The target is phosphoserine phosphatase from Ignisphaera.

Target sequence: MRLLVVFDIDGTLTPIKSSWNFIHTVLSTKLRSEHYKSLFFNKELSYDEWVYLDLSLWKGLSYETFKKILYAIPWRRGIERLTKLVNNYRDVAKFIAITGGFSVLCERVMKELGFEWCIGTEIELDENNKLTGCARRYVGFRGKASTLQEYIEESHEKYLAIVSVGDDVNDVELFQQSDVSIAFCCEDSVGRYASIHVRSCNISKLVEVLESILKRLIMMRLTAL

Starting minibinder sequence: MLDLDDLDPETREEVEVPTIGYVMFLLRKAKKNNPELYEEMAKLAEKGSPEFKEALAIVEAEQ

The predicted pose of the binder on its target:
């Protein structure tokens, strides 16, 4: 029985707080996107409508260009320490990610960091590998907790404990579903709701904290038997 | 959960255990594993600091 460690991506593993915003900036669609965002928070759009309108701004973009944009997002300083932790703890901890961002970032997290699972926005492509302006799947507004619950129910694996790591108000719902939560590189308005607040933006510091937690959770299991 | 003494001194200076988050963690653990203890902790939190009251209100609203 392994531990489950759940990460956010945007703002946590990368210094870019919104990969949506990053794409809008690169493609010069930010003015339209800010208007749609305003309509959503004024309750003039549903979340599904907002996703559709934002993605429609990118209709016809090649998947190759879309990937290049998202692959240009750097990892935070110290990321190699996390990769080492993931590899060293693979037998006792499962590392997964849940992001409001894109499945391309999931590809990166799994291939580059060794995470075992990830979910994000899965864009729809036409027969010429161009964006259609639609998504096949995405994490809904405030949908990270329900997404995690579905993952646990479907995985057929029981977990000793759940540890979550995030940086934003949208991660507080993950904190509430976890046995231990870590707020990383974020303001007190988010950090106050986590079990632990790591103010540093250096992943090496996060890894030191996370490893200490993992060792204690594993030891508590062994002594309870 | 976390022993701050296990951390390098430089790392420890950048790590906090927030009162609301820690109290919520303790309340959730008790609510799940020991209902009698939870009731006692909830009574103490209800009479405690604003942070203890806020933590209790959040945990009690979780259904």

All structures and binding outcomes here are predictions from modeled complexes, not measurements.

How would binding to the target shift if the starting binder, our first incumbent, took on D8S/V17I?

Prediction: It would probably strengthen. Binder loop residue D8 sits against target E208, acid beside acid. S8 keeps the backbone hydrogen bond to E208 and adds another through its side chain. Binder I17, like V17, only grazes target S195. Relief of charge repulsion is a plausible cause, though neither replacement is tested alone. This candidate becomes the incumbent.

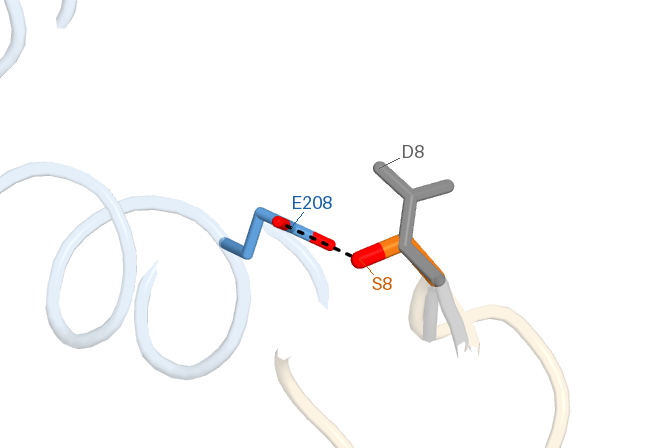
D8S beside target E208, with the old side chain gray, the new one orange and the target blue. Throughout, dashed lines are the polar contacts of just the one model drawn; some don't hold up in repeat predictions, and the text doesn't count them.

Does the L2E/K32Q candidate retain less affinity for the target than the incumbent?

Prediction: Yes, it is expected to retain less. Binder L2 rests against target S195 and I196, whereas E2 finds no lasting partner, perhaps because a charge suits the nonpolar I196 poorly. In the binder's second helix, K32Q also removes a salt bridge to target D179. Either loss could contribute, and the incumbent stays.

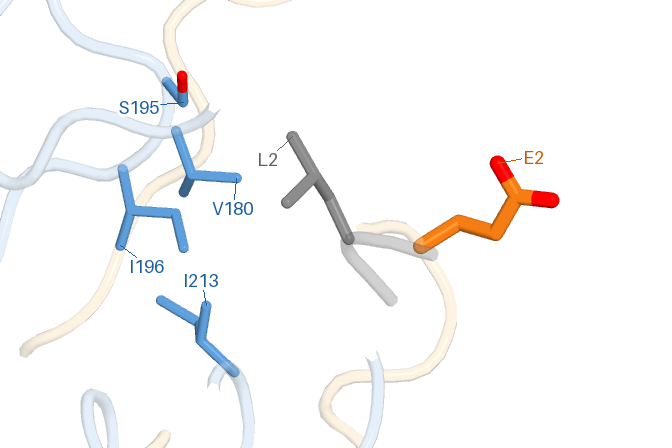
L2E with target V180, S195, I196 and I213.

Is D5L/V15I/P18S/R28S a gain, a loss or neutral for binding?

Prediction: A large loss. In the incumbent, D5 pairs with target R216, V15 brushes the strand around target H197, P18 nestles against target R192, I196 and H197, and R28 leans on target Q176. The candidate cannot be placed reliably, so its contacts are unknown. Giving up the rigid proline may loosen the binding loop, but the blame cannot be divided.

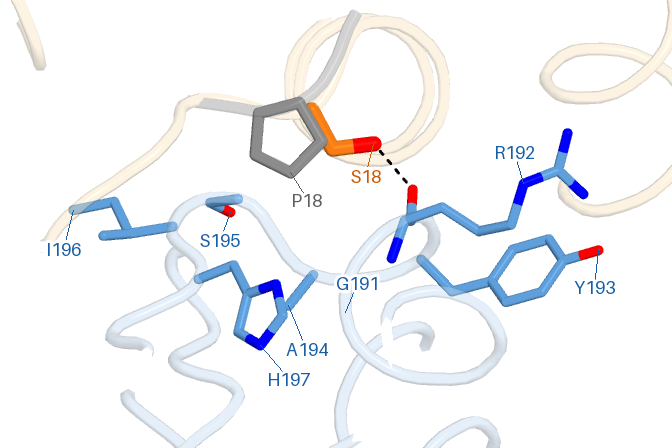
P18S beside the target stretch from G191 to H197.

Can the L4A/L7F/I20L/E62D candidate out-bind the incumbent?

Prediction: No, it is expected to fall far short. Shortening binder L4 removes its contacts with target I196 and I213, while the bulkier F7 keeps target V209 but trades E208 for S212. Binder L20 lies more fully against target R192 and Y193, and D62 nearly loses target Q176. A poorer nonpolar fit in the binder's opening loop is one possible explanation.

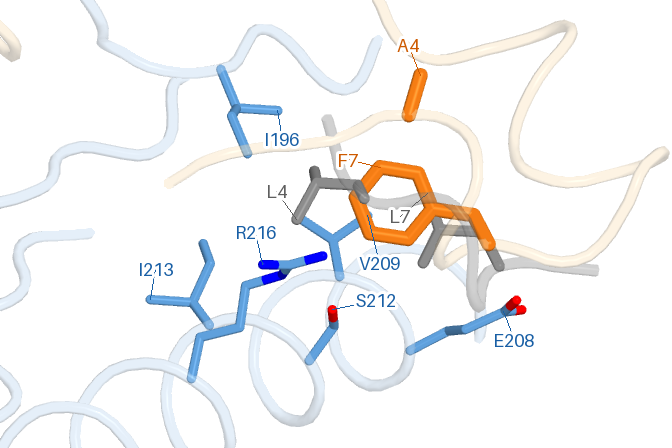
L7F and L4A among target I196, E208, V209, S212 and I213.

What would happen to binding if the incumbent took on L7N/E16T/K29L?

Prediction: It would likely weaken sharply. Beforehand, binder L7 lies against target E208 and V209, binder E16 forms a salt bridge with target R199, and binder K29 only skims target M220. No dependable complex emerges afterward. Polar asparagine is a poor substitute for leucine and threonine cannot form a salt bridge, so separate anchors may fail together.

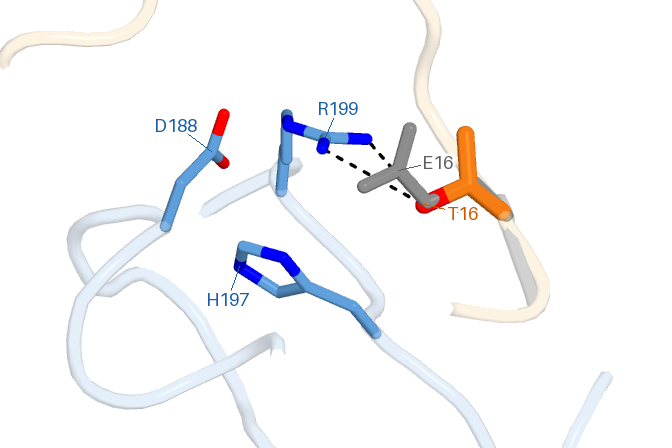
E16T with target D188, H197 and R199.

Does D5V/E10D/I20M/K32L hold the target less tightly than the incumbent does?

Prediction: Yes, its modeled hold is weaker. The nonpolar replacements remove the salt bridges from binder D5 to target R216 and from binder K32 to target D179. Binder D10 remains marginal at target K205, while M20 makes fuller contact with target R192 and Y193. Added contact in one place does not guarantee a better candidate.

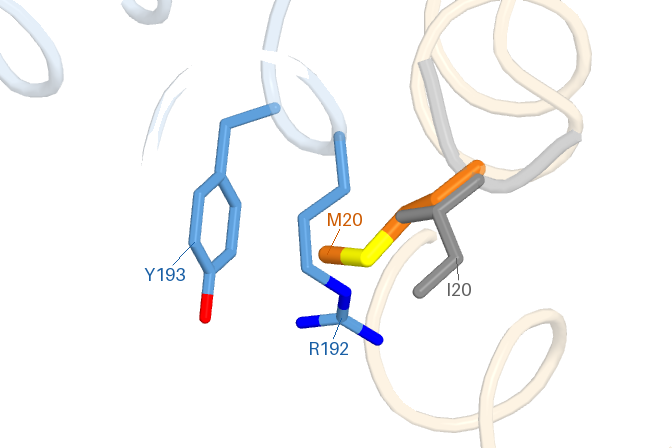
I20M next to target R192 and Y193.

Would you label E14D/F52E a gain, a loss or neutral for binding?

Prediction: Neutral. In the binder's first helix, D14 does what E14 does: it shares a backbone hydrogen bond with target R199, touches S200 and pairs with K205. The shorter acid apparently reaches far enough. Binder position 52 has no stable target contact in either form. Elsewhere, the opening loop's contacts shuffle and binder K32 loses its bridge to target D179. The incumbent stays.

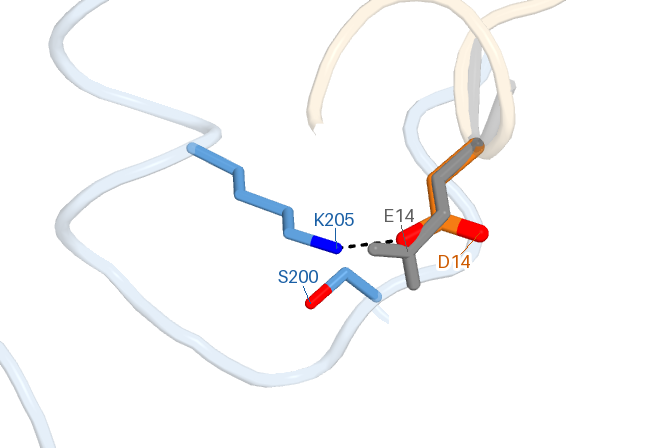
E14D with target S200 and K205.

Can L4Y/L7F/E16L bind more strongly than the incumbent?

Prediction: No, it likely falls short. Binder Y4 loses leucine's contacts with target I196 and I213, although F7 settles against target I196, V209 and S212. Binder L16 keeps the backbone hydrogen bond to target H197 but gives up the salt bridge to R199. Removing the acid also ends its closeness to negatively charged target D188, yet any relief seems too small to offset the losses.

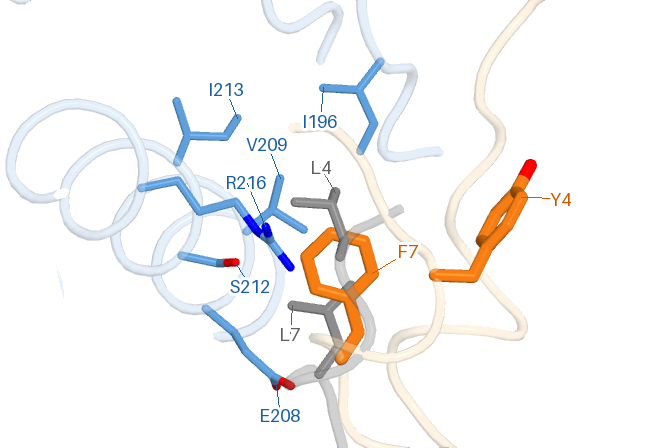
L7F and L4Y among target I196, V209, S212 and I213.

How would binding shift with D3A/E54D?

Prediction: It would likely weaken. Alanine cannot maintain binder D3's salt bridge to target R216. In the binder's fourth helix, E54 pairs with target R192 and hydrogen-bonds to Y193, while D54 holds neither. The charge is unchanged, so reach is probably what position 54 lacks, although the cost may be shared with D3A.

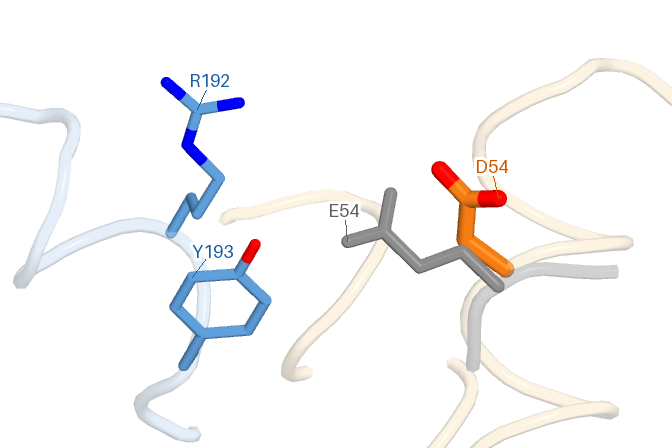
E54D with target R192 and Y193.

Does the T11Y/E54Q candidate retain less affinity than the incumbent?

Prediction: Yes, it is computed to retain far less. Binder T11 fits against target K205 and E208 and hydrogen-bonds to the latter, while binder E54 pairs with target R192. The candidate has no trustworthy placement to inspect. Tyrosine may be too large for threonine's space, and neutral glutamine cannot preserve the salt bridge.

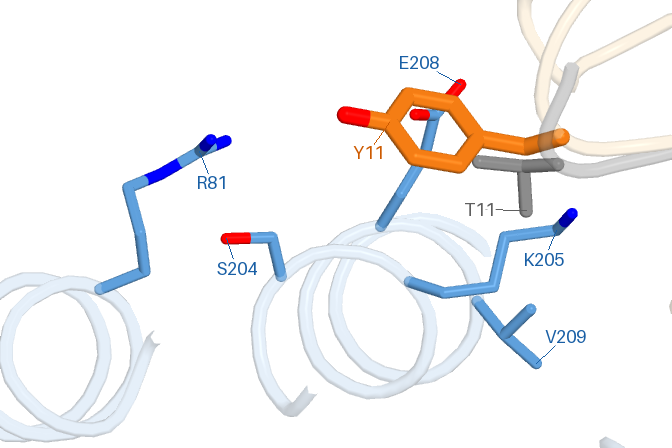
T11Y among target R81, S204, K205, E208 and V209.

Gain, loss or neutral: which describes the binding of M1F/D5Y?

Prediction: Neutral. Binder F1 keeps methionine's contacts with target R216, L217 and M220, and adds V180, I213 and a backbone hydrogen bond to R216. Binder Y5 lies against that arginine in place of D5's salt bridge. The effects may cancel, or both positions may be tolerant. Neither replacement is kept.

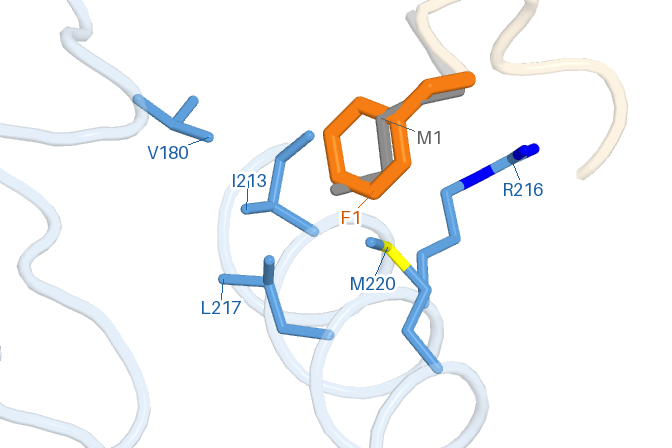
M1F among target V180, I213, R216, L217 and M220.

Can the E14D/F25A/E60Q candidate out-bind the incumbent?

Prediction: Yes, it probably can. Binder D14 again preserves the contacts with target R199, S200 and K205. F25A, in the second helix, exchanges contact with target V180 for a faint touch on S195, and binder position 60 stays off the interface. Elsewhere, binder L2 gains target V209 and binder E10 gains a backbone hydrogen bond to target K205, while binder L4 and K32 lose target I196 and D179, respectively.

Much of this also happens with the neutral E14D/F52E, so the contacts do not clearly explain the gain. All three replacements enter the incumbent.

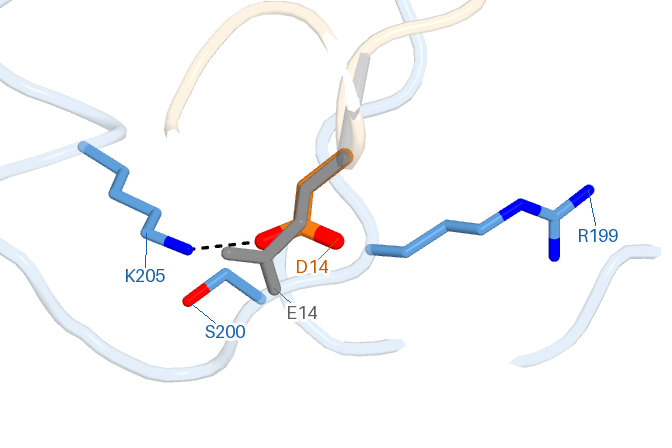
E14D with target R199, S200 and K205.

How would binding respond if the incumbent took on I20V/M24A/P35L/L44A?

Prediction: It would probably strengthen. Binder V20 keeps isoleucine's contact with target Y193, while A24 gives up a marginal one. Positions 35 and 44, in the binder's third helix, have no lasting target contact before or after. Binder R28 gains a hydrogen bond to the backbone of target Q176. Smaller side chains may let the second helix seat better, but no single replacement can be credited. This candidate becomes the incumbent.

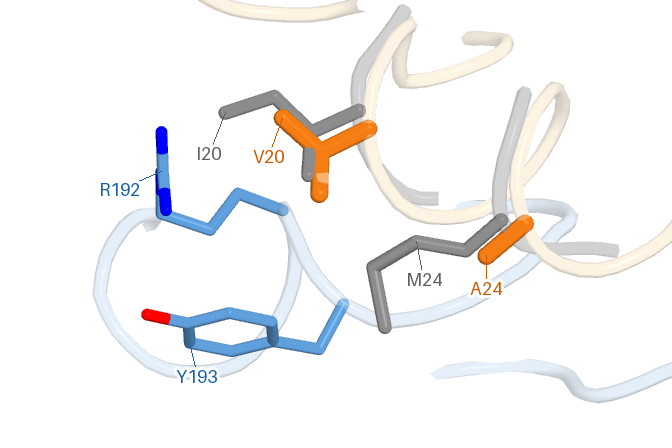
I20V and M24A near target R192 and Y193.

Does L2Y/D3Q/E16L/I17A keep less affinity than the incumbent?

Prediction: Yes, probably much less. Binder Y2 loses leucine's hold on target I196 and V209. Binder Q3 and L16 forfeit the salt bridges to target R216 and R199, respectively, and A17 loses a light touch on target S195 and I196. New contacts from binder T19 and Y22 to target A194 and S195 apparently cannot make up for losing both nonpolar fit and charge pairing.

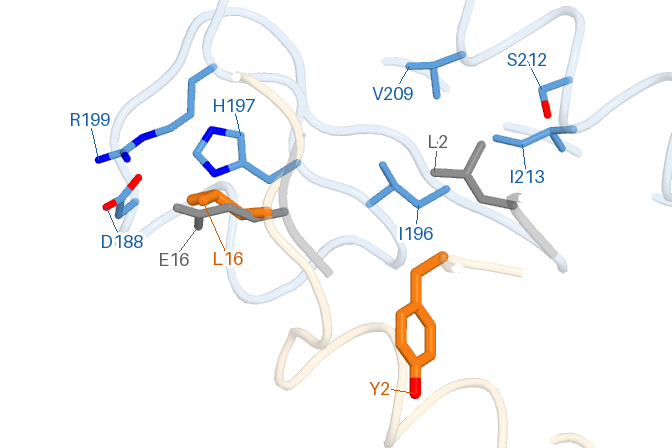
E16L and L2Y with target D188, I196, H197, R199 and V209.

Should G21D/R28K be labelled a gain, a loss or neutral for binding?

Prediction: A large loss. Binder G21 comes close enough to target R192 for their backbones to hydrogen-bond, and binder R28 bonds to the backbone of target Q176. The candidate finds no convincing bound position. Aspartate may force bulk and charge into a gap suited to glycine, though lysine could also be a poor stand-in for R28.

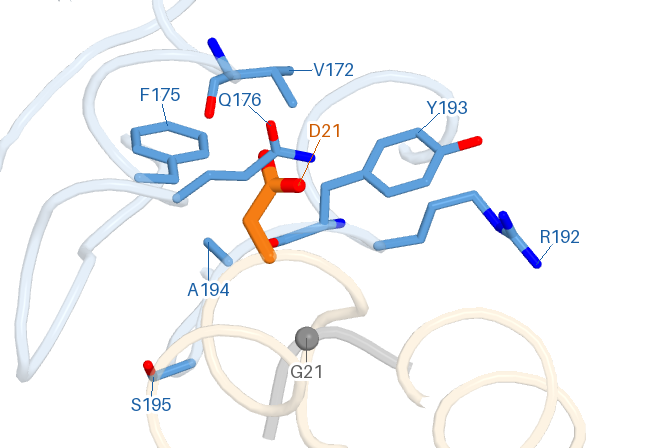
G21D, overlaid on the incumbent's pose, with target F175, Q176 and R192 through S195.

Can E10L/I58M bind the target better than the incumbent?

Prediction: No, it likely falls far short. Binder M58 rests on target Y193, as I58 does. Binder position 10 moves from grazing target K205 to grazing I196, S212 and I213. Although new contacts appear nearby, binder L2 loses target I196 and V209, and binder D6 loses its hydrogen bond to target S212. This suggests an unfavorable rearrangement of the binder's opening segment.

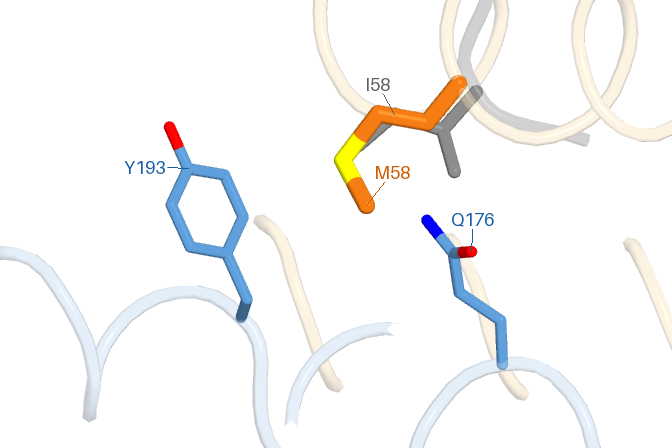
I58M with target Q176 and Y193.

Which way would binding move if the incumbent took on D3Y/G21S?

Prediction: It would likely weaken greatly. Binder Y3 loses target R216, salt bridge included. Binder S21 touches target Y193 and A194 and hydrogen-bonds to the A194 backbone, but glycine's backbone bond to target R192 is gone. Together with G21D, this suggests that even a small side chain disturbs the close approach, although neither replacement is tested alone.

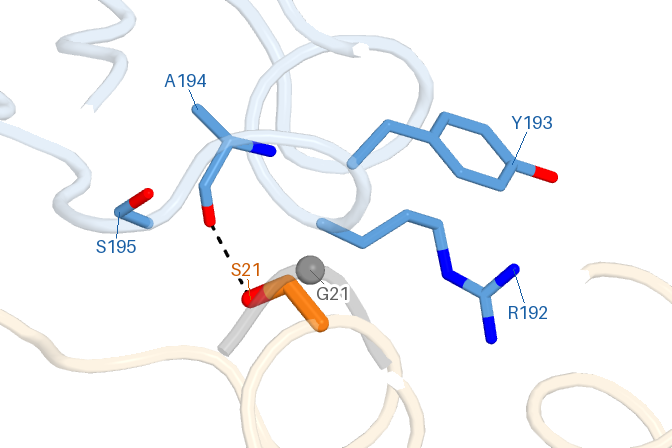
G21S beside target R192, Y193, A194 and S195.

Does the D6N/Y22N/E62L candidate retain less affinity than the incumbent?

Prediction: Yes, it is expected to retain less. Binder D6 touches and hydrogen-bonds to target S212, whereas N6 does neither, perhaps because an amide is a weaker acceptor than a carboxylate. Binder N22 gains a hydrogen bond to the backbone of target S195, and L62 sits more fully on target Q176. These additions seem not to offset the losses, which include binder P18's contact with target G191. The incumbent stays.

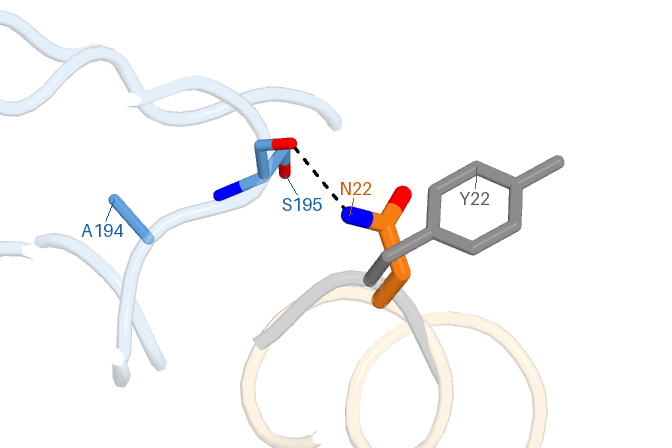
Y22N with target A194 and S195.

The best design overall is the incumbent formed by D8S/V17I, then E14D/F25A/E60Q, then I20V/M24A/P35L/L44A. It is predicted to bind far better than the starting binder, and its interface is modeled with confidence.

Final sequence: MLDLDDLSPETREDVEIPTVGYVAALLRKAKKNNLELYEEMAKAAEKGSPEFKEALAIVQAEQ

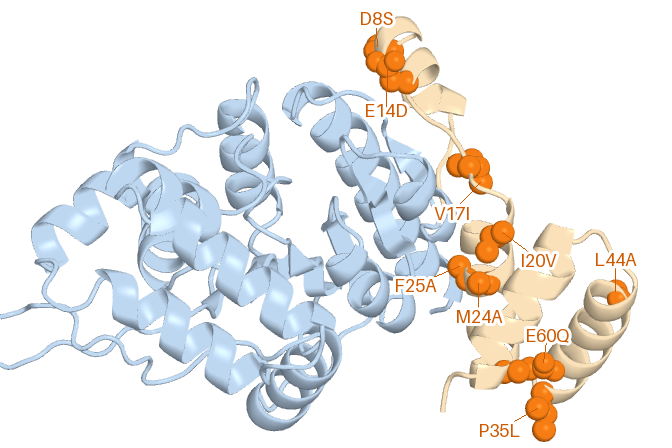
The final complex, with the target pale blue, the binder pale orange and side chains that differ from the start as orange spheres.

What does this target want from a binder? Because the replacements come in groups, the preferences at each position are inferences. In the binder's opening segment, the predictions favor leucines at 2 and 7 against the nonpolar patch of target I196 and V209. Around them, they favor an acid at 3 for target R216, aspartate at 6 for target S212, and the small, uncharged hydroxyl side chains of S8 and T11 for target E208.

Along the target strand and the loop after it, the predictions favor backbone hydrogen bonds supported by charge pairs: either acid at binder 14 for target K205, and glutamate at binder 16 for target R199, followed by proline at 18. Near target R192 and Y193, they favor the binder's compact V20, glycine at 21, a full-length glutamate at 54 and nonpolar I58, with binder R28 reaching target Q176. Alanine is accommodated at binder 24 and 25, and the salt bridge from binder K32 appears dispensable.

The predictions disfavor candidates that put aromatic or polar residues in place of the binder's leucines at 2, 4 and 7, remove the acids at 3, 16 or 54, shorten E54, crowd position 11, or give position 21 a side chain.